Side-chain replacements in a minibinder for a YgjP-like metallopeptidase domain

The binder covered a mostly helical surface of a YgjP-like metallopeptidase domain-containing protein from Gammaproteobacteria. Methionines and other nonpolar side chains filled the middle of this surface, with charged and polar groups around the rim.

Target sequence: MVTEKIALHREAQPKSTKQFVSGESFSYLGRNYRLKVQHGNYQPIKLTNGRFTITLRAGTENSDLIQDSLFSWYKQHAELKLSEKAKRFAKMMGVEFNSVGLKTYRSRWGSCSVEGDITFNWKVIMAPNRIVDYVVAHELCHLIHHDHSPKSWKEVERIMPNYAECKEWLKQYGVSLTF

The starting binder had 76 residues and three helices: MSEEQRKKQERLKKRFLKQVEEYRKAFPESFENPEDNFPILFFIFMMSVKASGEENLSEEEIKELWKLFKKALLKQ

Structure prediction before any mutation:
Amino acid sequence: MVTEKIALHREAQPKSTKQFVSGESFSYLGRNYRLKVQHGNYQPIKLTNGRFTITLRAGTENSDLIQDSLFSWYKQHAELKLSEKAKRFAKMMGVEFNSVGLKTYRSRWGSCSVEGDITFNWKVIMAPNRIVDYVVAHELCHLIHHDHSPKSWKEVERIMPNYAECKEWLKQYGVSLTF
Amino acid sequence: MSEEQRKKQERLKKRFLKQVEEYRKAFPESFENPEDNFPILFFIFMMSVKASGEENLSEEEIKELWKLFKKALLKQ
Repeated sequence: MVTEKIALHREAQPKSTKQFVSGESFSYLGRNYRLKVQHGNYQPIKLTNGRFTITLRAGTENSDLIQDSLFSWYKQHAELKLSEKAKRFAKMMGVEFNSVGLKTYRSRWGSCSVEGDITFNWKVIMAPNRIVDYVVAHELCHLIHHDHSPKSWKEVERIMPNYAECKEWLKQYGVSLTF
Repeated sequence: MSEEQRKKQERLKKRFLKQVEEYRKAFPESFENPEDNFPILFFIFMMSVKASGEENLSEEEIKELWKLFKKALLKQ
């Protein structure tokens, strides 16, 4: 009997370098916003008045709670923004996709199945807007069929002056797009 | 450059600038630095041209369009 070999890998997620305290900075679309922890009736993270604001009951401050609230906020906003960009860019490019989803990837920023199911690493939403646009457009290019000259779109990608910049930015700074 | 090529470039430039306006309306917060946005907007436009099959553009023609469209976008 042939059994599928399942490799068990020790997946070490990067430890957060954040303390989750007031004044600490978090990135969204390439802008830095400071965390404000205030006290009152519980309110999850909101981005208001240029700050990530969370309201906690007095004596209940907990870095895990703040981190979880930030995570939920980022995933929700990444889903909305990346889906809107994918929809509009796909229309502009004359391609169609089946779905948009999110994942936490360790070593990539997105993927596209042959069925047109696009998945983005939600962490990409922390990057500058030009990097986000690059990632979205790049994944949509997988939907250009061979008879529409896939070699030709790769030639355009290669001659773009900032293509190497976006790729290098992600290589150099991509590990910092986390908390 | 021939008059036919000049008309082709002008036609494509008008389509590109229309696409830029669509992007600007959809993502106004993203358009603070038009020079930073130009490369991806040019790429998206070139993919729309390739996908439609309406124009067959050489690498040299794409390079010329890059220069023309960048000048037009930054000039207003």

All structures and outcomes here were computed, so the verdicts reflect predicted interface quality rather than measured affinity. Each mutant was made from, and compared with, the best design so far, called the incumbent.

Replacing Gln19 with Met, in the binder's first helix, was predicted to improve binding. Both side chains lay against the target's Met92, but the nonpolar thioether probably suited that neighbour better than an amide did. This mutant became the incumbent.

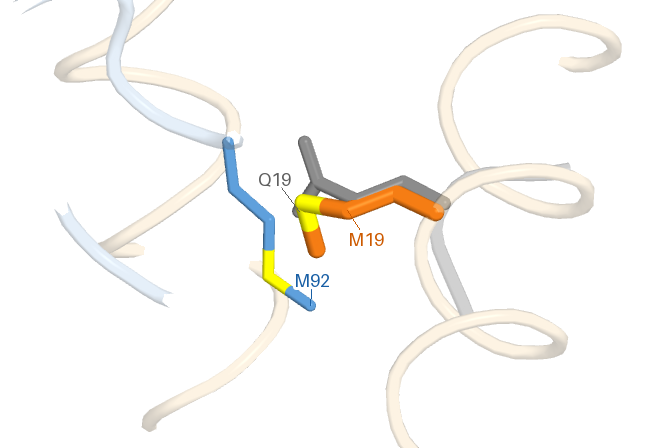
Gln19 to Met beside the target's Met92, with the old side chain gray, the new one orange and target residues blue. Throughout, dashed lines are the polar contacts of just the one model drawn; the text follows the consensus of the predictions, so the two can differ.

Phe42 to Glu, in the second helix, gave a large predicted loss. The ring had rested on the target's Met160, whereas glutamate hydrogen-bonded to the target's Asn162, and the binder shifted. The new bond apparently could not compensate for the lost nonpolar packing.

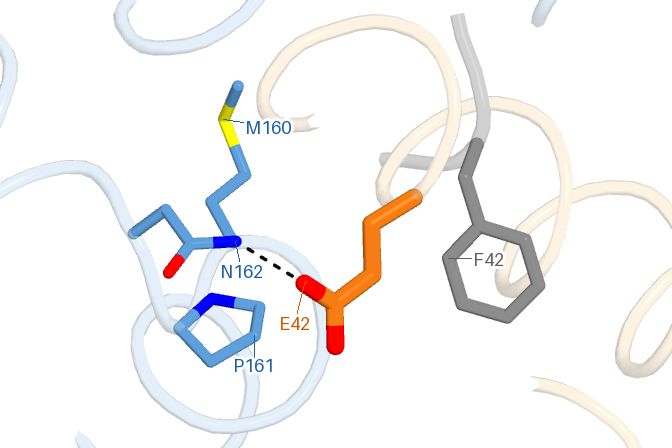
Phe42 to Glu, with the target's Met160, Pro161 and Asn162.

With Ile44 changed to Val, predicted binding was weaker. From the second helix, isoleucine had reached the target's Phe89, Met92, Met93 and Ala137, while valine kept only Met93. Removing a single carbon seemingly left this hydrophobic pocket underfilled.

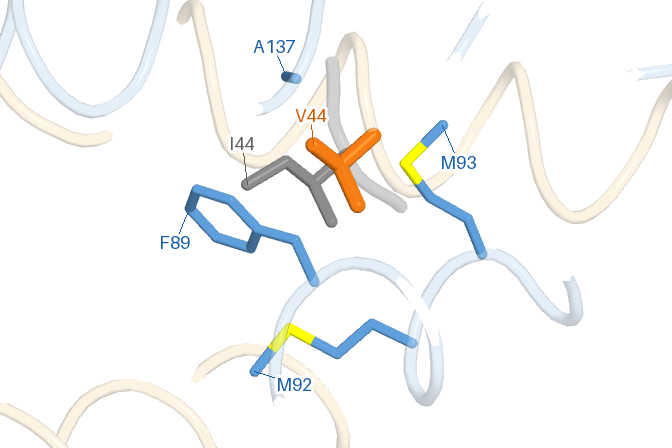
Ile44 to Val among the target's Phe89, Met92, Met93 and Ala137.

Ser48 to Thr, one turn further along, was expected to reduce affinity sharply. Serine had touched the target's Met93, but threonine found no stable partner. The binder moved, and its Tyr23 lost hydrogen bonds to the target's Asn129 and Asp133. There may have been no room for the added methyl group.

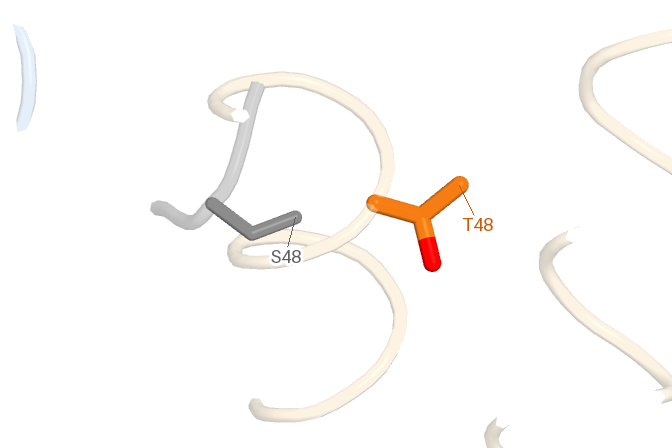
Ser48 to Thr, with the old binder laid onto the new pose and no target residue near enough to draw.

Lys50 to Arg, also in the second helix, left predicted binding about the same. The side chain kept its positive charge and traded the target's Val156 for Ser152. A salt bridge between the binder's Glu59 and the target's Arg158 disappeared at no evident cost. The incumbent stayed.

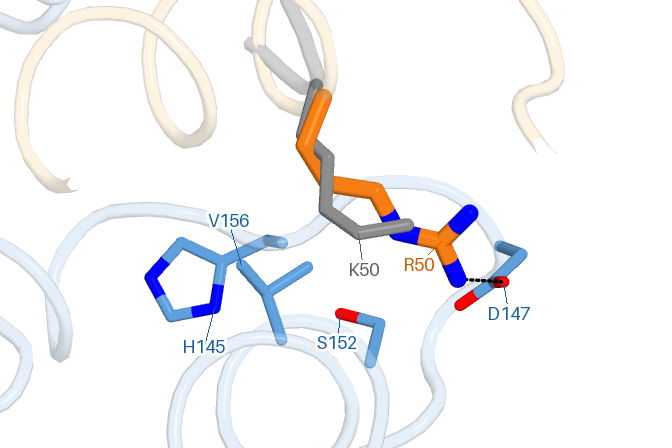
Lys50 to Arg near the target's His145, Asp147, Ser152 and Val156.

Changing Glu59 to Leu, in the third helix, was predicted to impair binding severely. Glutamate had paired with the target's Arg158 and leaned on Ile159. Leucine instead met the target's Val156, and the binder was displaced. Because the previous mutant had shed the same salt bridge harmlessly, the new nonpolar contact and altered pose were likelier causes.

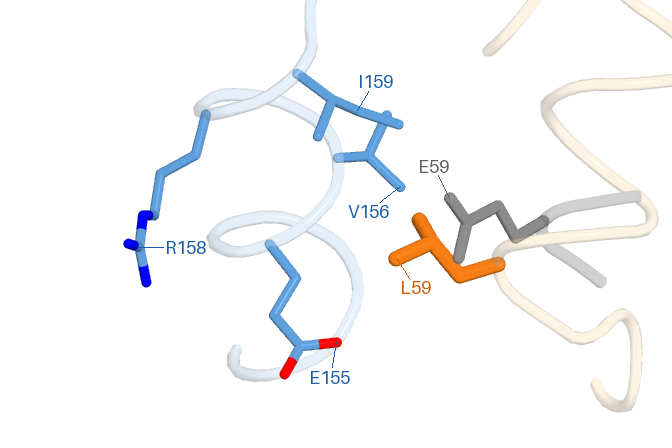
Glu59 to Leu, with the target's Glu155, Val156, Arg158 and Ile159.

For Ala26 to Gln, in the first helix, predicted binding was much weaker. Alanine had sat against the target's Arg88, where glutamine made no lasting contact. The binder's Tyr23 and Ser30 also lost hydrogen bonds to the target's Asn129, suggesting that the longer side chain disturbed a close fit.

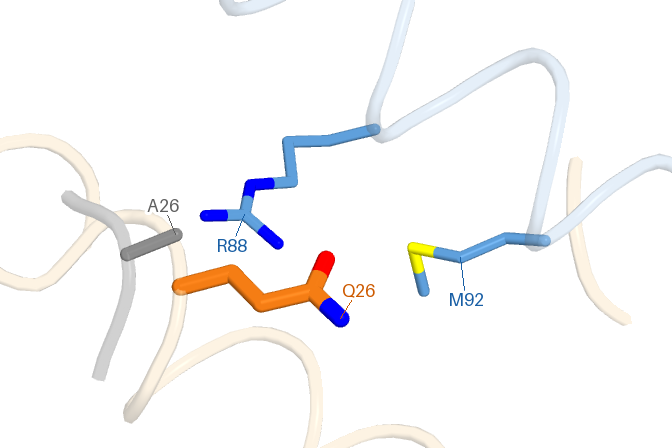
Ala26 to Gln beside the target's Arg88 and Met92.

Ile62 to Lys, in the third helix, made no appreciable difference to predicted affinity. Isoleucine had pressed against the target's Ile159, which lysine only grazed, so this contact probably contributed little. The replacement was not kept.

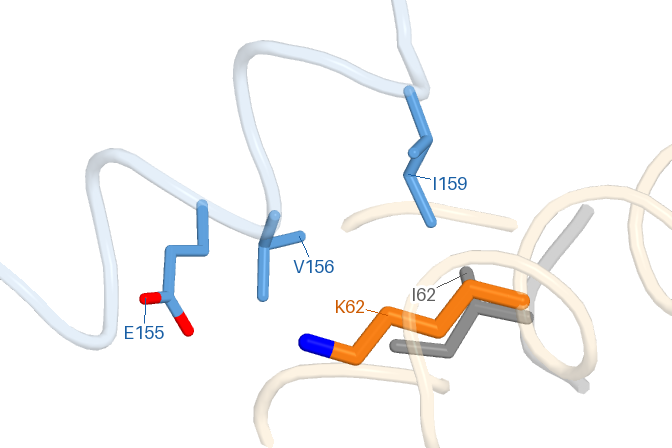
Ile62 to Lys near the target's Glu155, Val156 and Ile159.

Replacing Pro39 with Leu, early in the second helix, was likewise predicted to be neutral. Each residue touched the target's Asn162, a polar partner that presumably offered little to a larger hydrophobic group. Proline was retained.

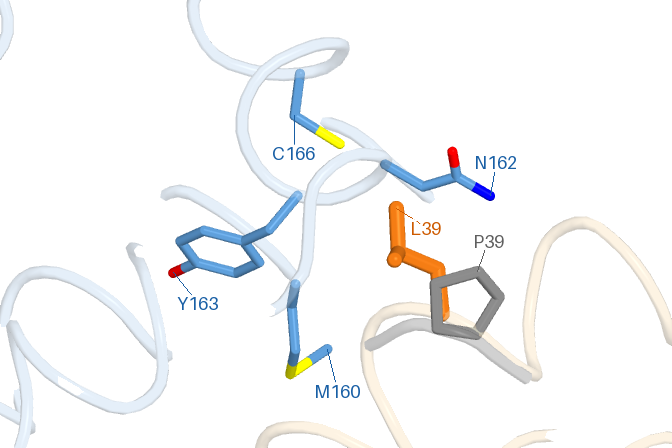
Pro39 to Leu, with the target's Met160, Asn162, Tyr163 and Cys166.

Ile40 to Tyr, at the next position, brought a heavy predicted loss. Isoleucine had nestled against the target's Asp133, Tyr134 and Ala137. The mutant could not be placed reliably on the target, so its contacts were unknown, although the ring may simply have been too bulky.

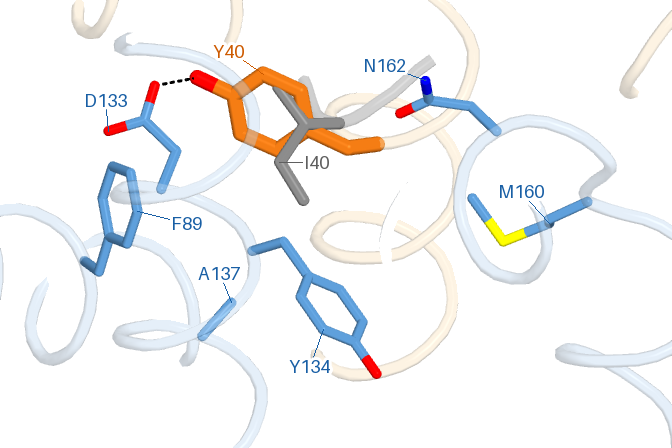
Ile40 to Tyr, with target residues including Phe89, Asp133, Tyr134 and Ala137.

When Ile62 was changed to Met, predicted binding held roughly steady. Methionine kept the contact with the target's Ile159 and extended to Glu155, but did not displace the incumbent. Together with the lysine mutant, this suggested a tolerant position at the edge of the interface.

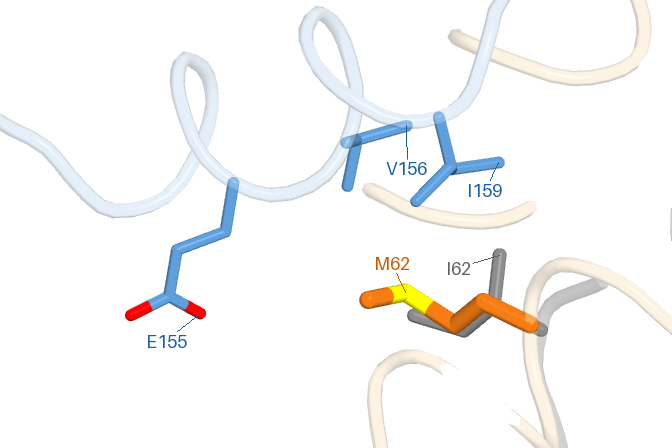
Ile62 to Met near the target's Glu155, Val156 and Ile159.

Ser48 to Asp was expected to reduce affinity greatly. As with threonine, the contact with the target's Met93 vanished and the binder slid, pulling its Tyr23 from the target's Phe89 and Asn129. A charge beside methionine was probably unfavourable, though added bulk was the feature shared with threonine.

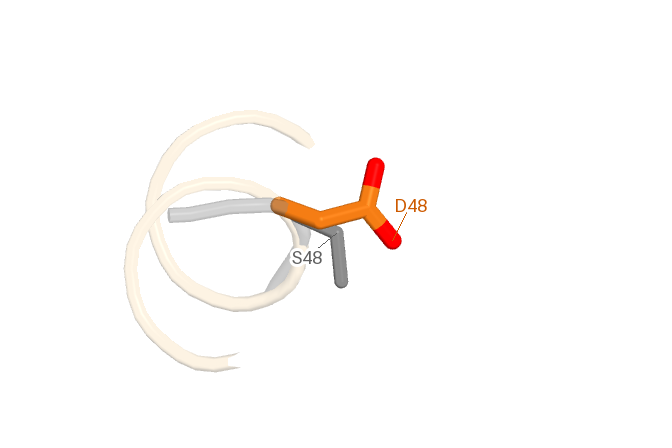
Ser48 to Asp, with the old binder laid onto the new pose and no target residue within drawing range.

Phe43 to Tyr, in the second helix, produced neither a clear predicted gain nor a loss. The ring stayed against the target's Cys141, Met160 and Tyr163, exchanged Val156 for Ala137, and added a hydrogen bond to Tyr163. That bond may only have repaid the cost of burying a hydroxyl. Phenylalanine remained.

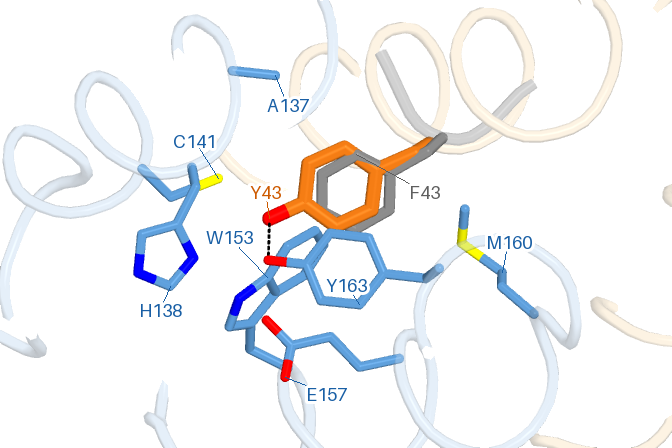
Phe43 to Tyr, with target residues including Ala137, Cys141, Met160 and Tyr163.

With Ser48 replaced by Glu, predicted binding was far weaker. The longer acid also failed to hold the target's Met93, and the binder's Met19 left the target's Met92 as the pose changed. Neutral or charged, every larger residue tried here had moved the binder, which pointed to a lack of space.

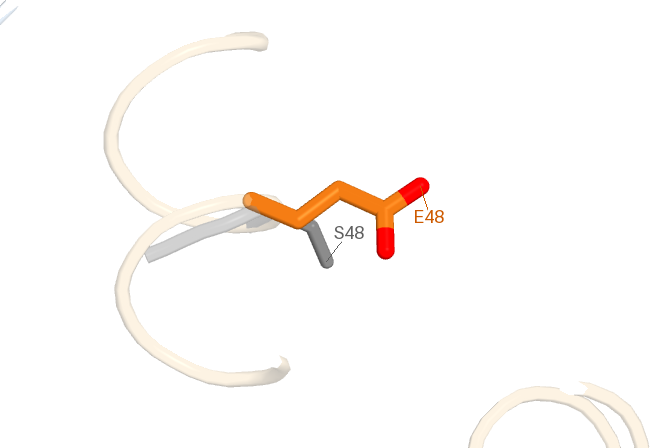
Ser48 to Glu, with the old binder laid onto the new pose and no target residue close enough to show.

Ser30 to Asp, in the loop after the first helix, was expected to enhance affinity greatly. Serine had hydrogen-bonded to the target's Asn129. Aspartate gave up that bond but still touched Asn129, and formed salt bridges with the target's Lys81 and Lys85. Charge complementarity was the likely cause, perhaps helped by a new hydrogen bond from the binder's Lys50 to the target's Ser149. This mutant, still carrying Met19, became the incumbent.

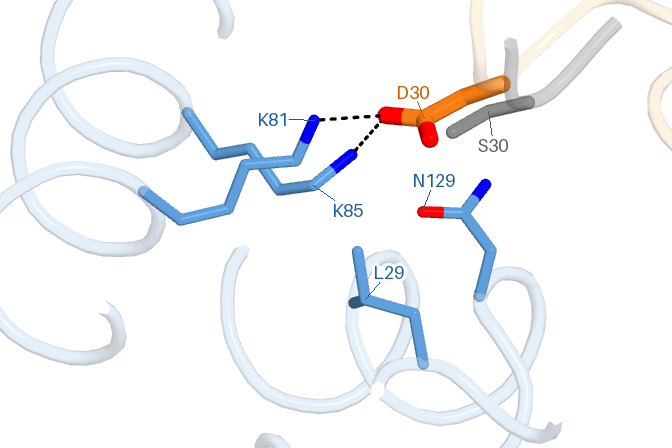
Ser30 to Asp, with the target's Leu29, Lys81, Lys85 and Asn129.

Ile44 to Lys was predicted to impair binding drastically. Isoleucine had filled the pocket formed by the target's Phe89, Met92, Met93 and Ala137, and no trustworthy pose emerged with lysine. Burying a charge there would be costly, so this result and the valine mutant both suggested a need for well-fitted nonpolar bulk.

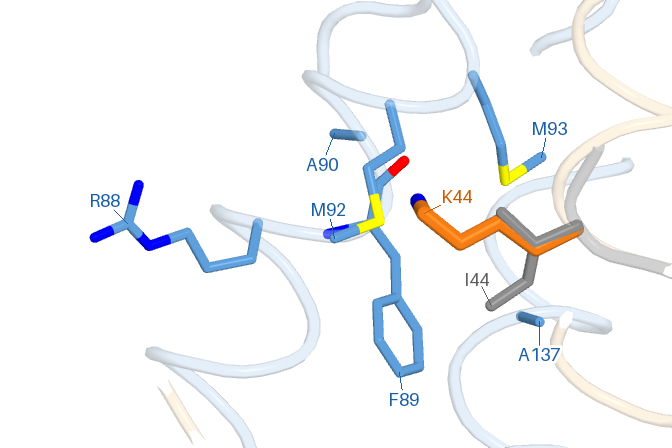
Ile44 to Lys, laid onto the earlier design's pose, with target residues including Phe89, Met92, Met93 and Ala137.

The best design combined Gln19 to Met with Ser30 to Asp. Its interface was modelled with confidence, and its predicted binding was far stronger than that of the starting binder.

Final sequence: MSEEQRKKQERLKKRFLKMVEEYRKAFPEDFENPEDNFPILFFIFMMSVKASGEENLSEEEIKELWKLFKKALLKQ

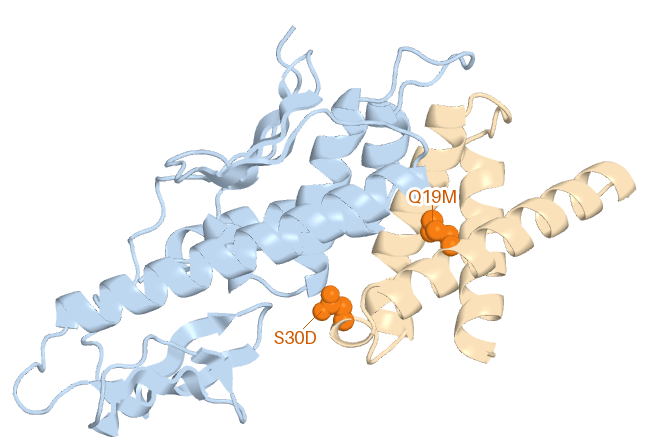
The final complex, with the target pale blue, the binder pale orange and the replaced side chains as orange spheres.

The predictions favoured a closely fitted nonpolar core on the binder's second helix: isoleucine at 44 for the target's Phe89, Met92 and Met93, isoleucine at 40 against Asp133 and Tyr134, and phenylalanine at 42 over Met160. Either aromatic residue tried at binder position 43 served against the target's Cys141. Around this core, they favoured methionine at 19 beside the target's Met92, aspartate at 30 facing Lys81 and Lys85, and glutamate over leucine at 59. Binder positions 39, 50 and 62 tolerated the replacements tried.

The changes to avoid, according to the predictions, were putting a charge at binder position 42 or 44, shrinking Ile44, placing a bulky ring at 40, and enlarging Ala26 or Ser48, whose small side chains appeared to let the binder sit close to the target's Arg88 and Met93.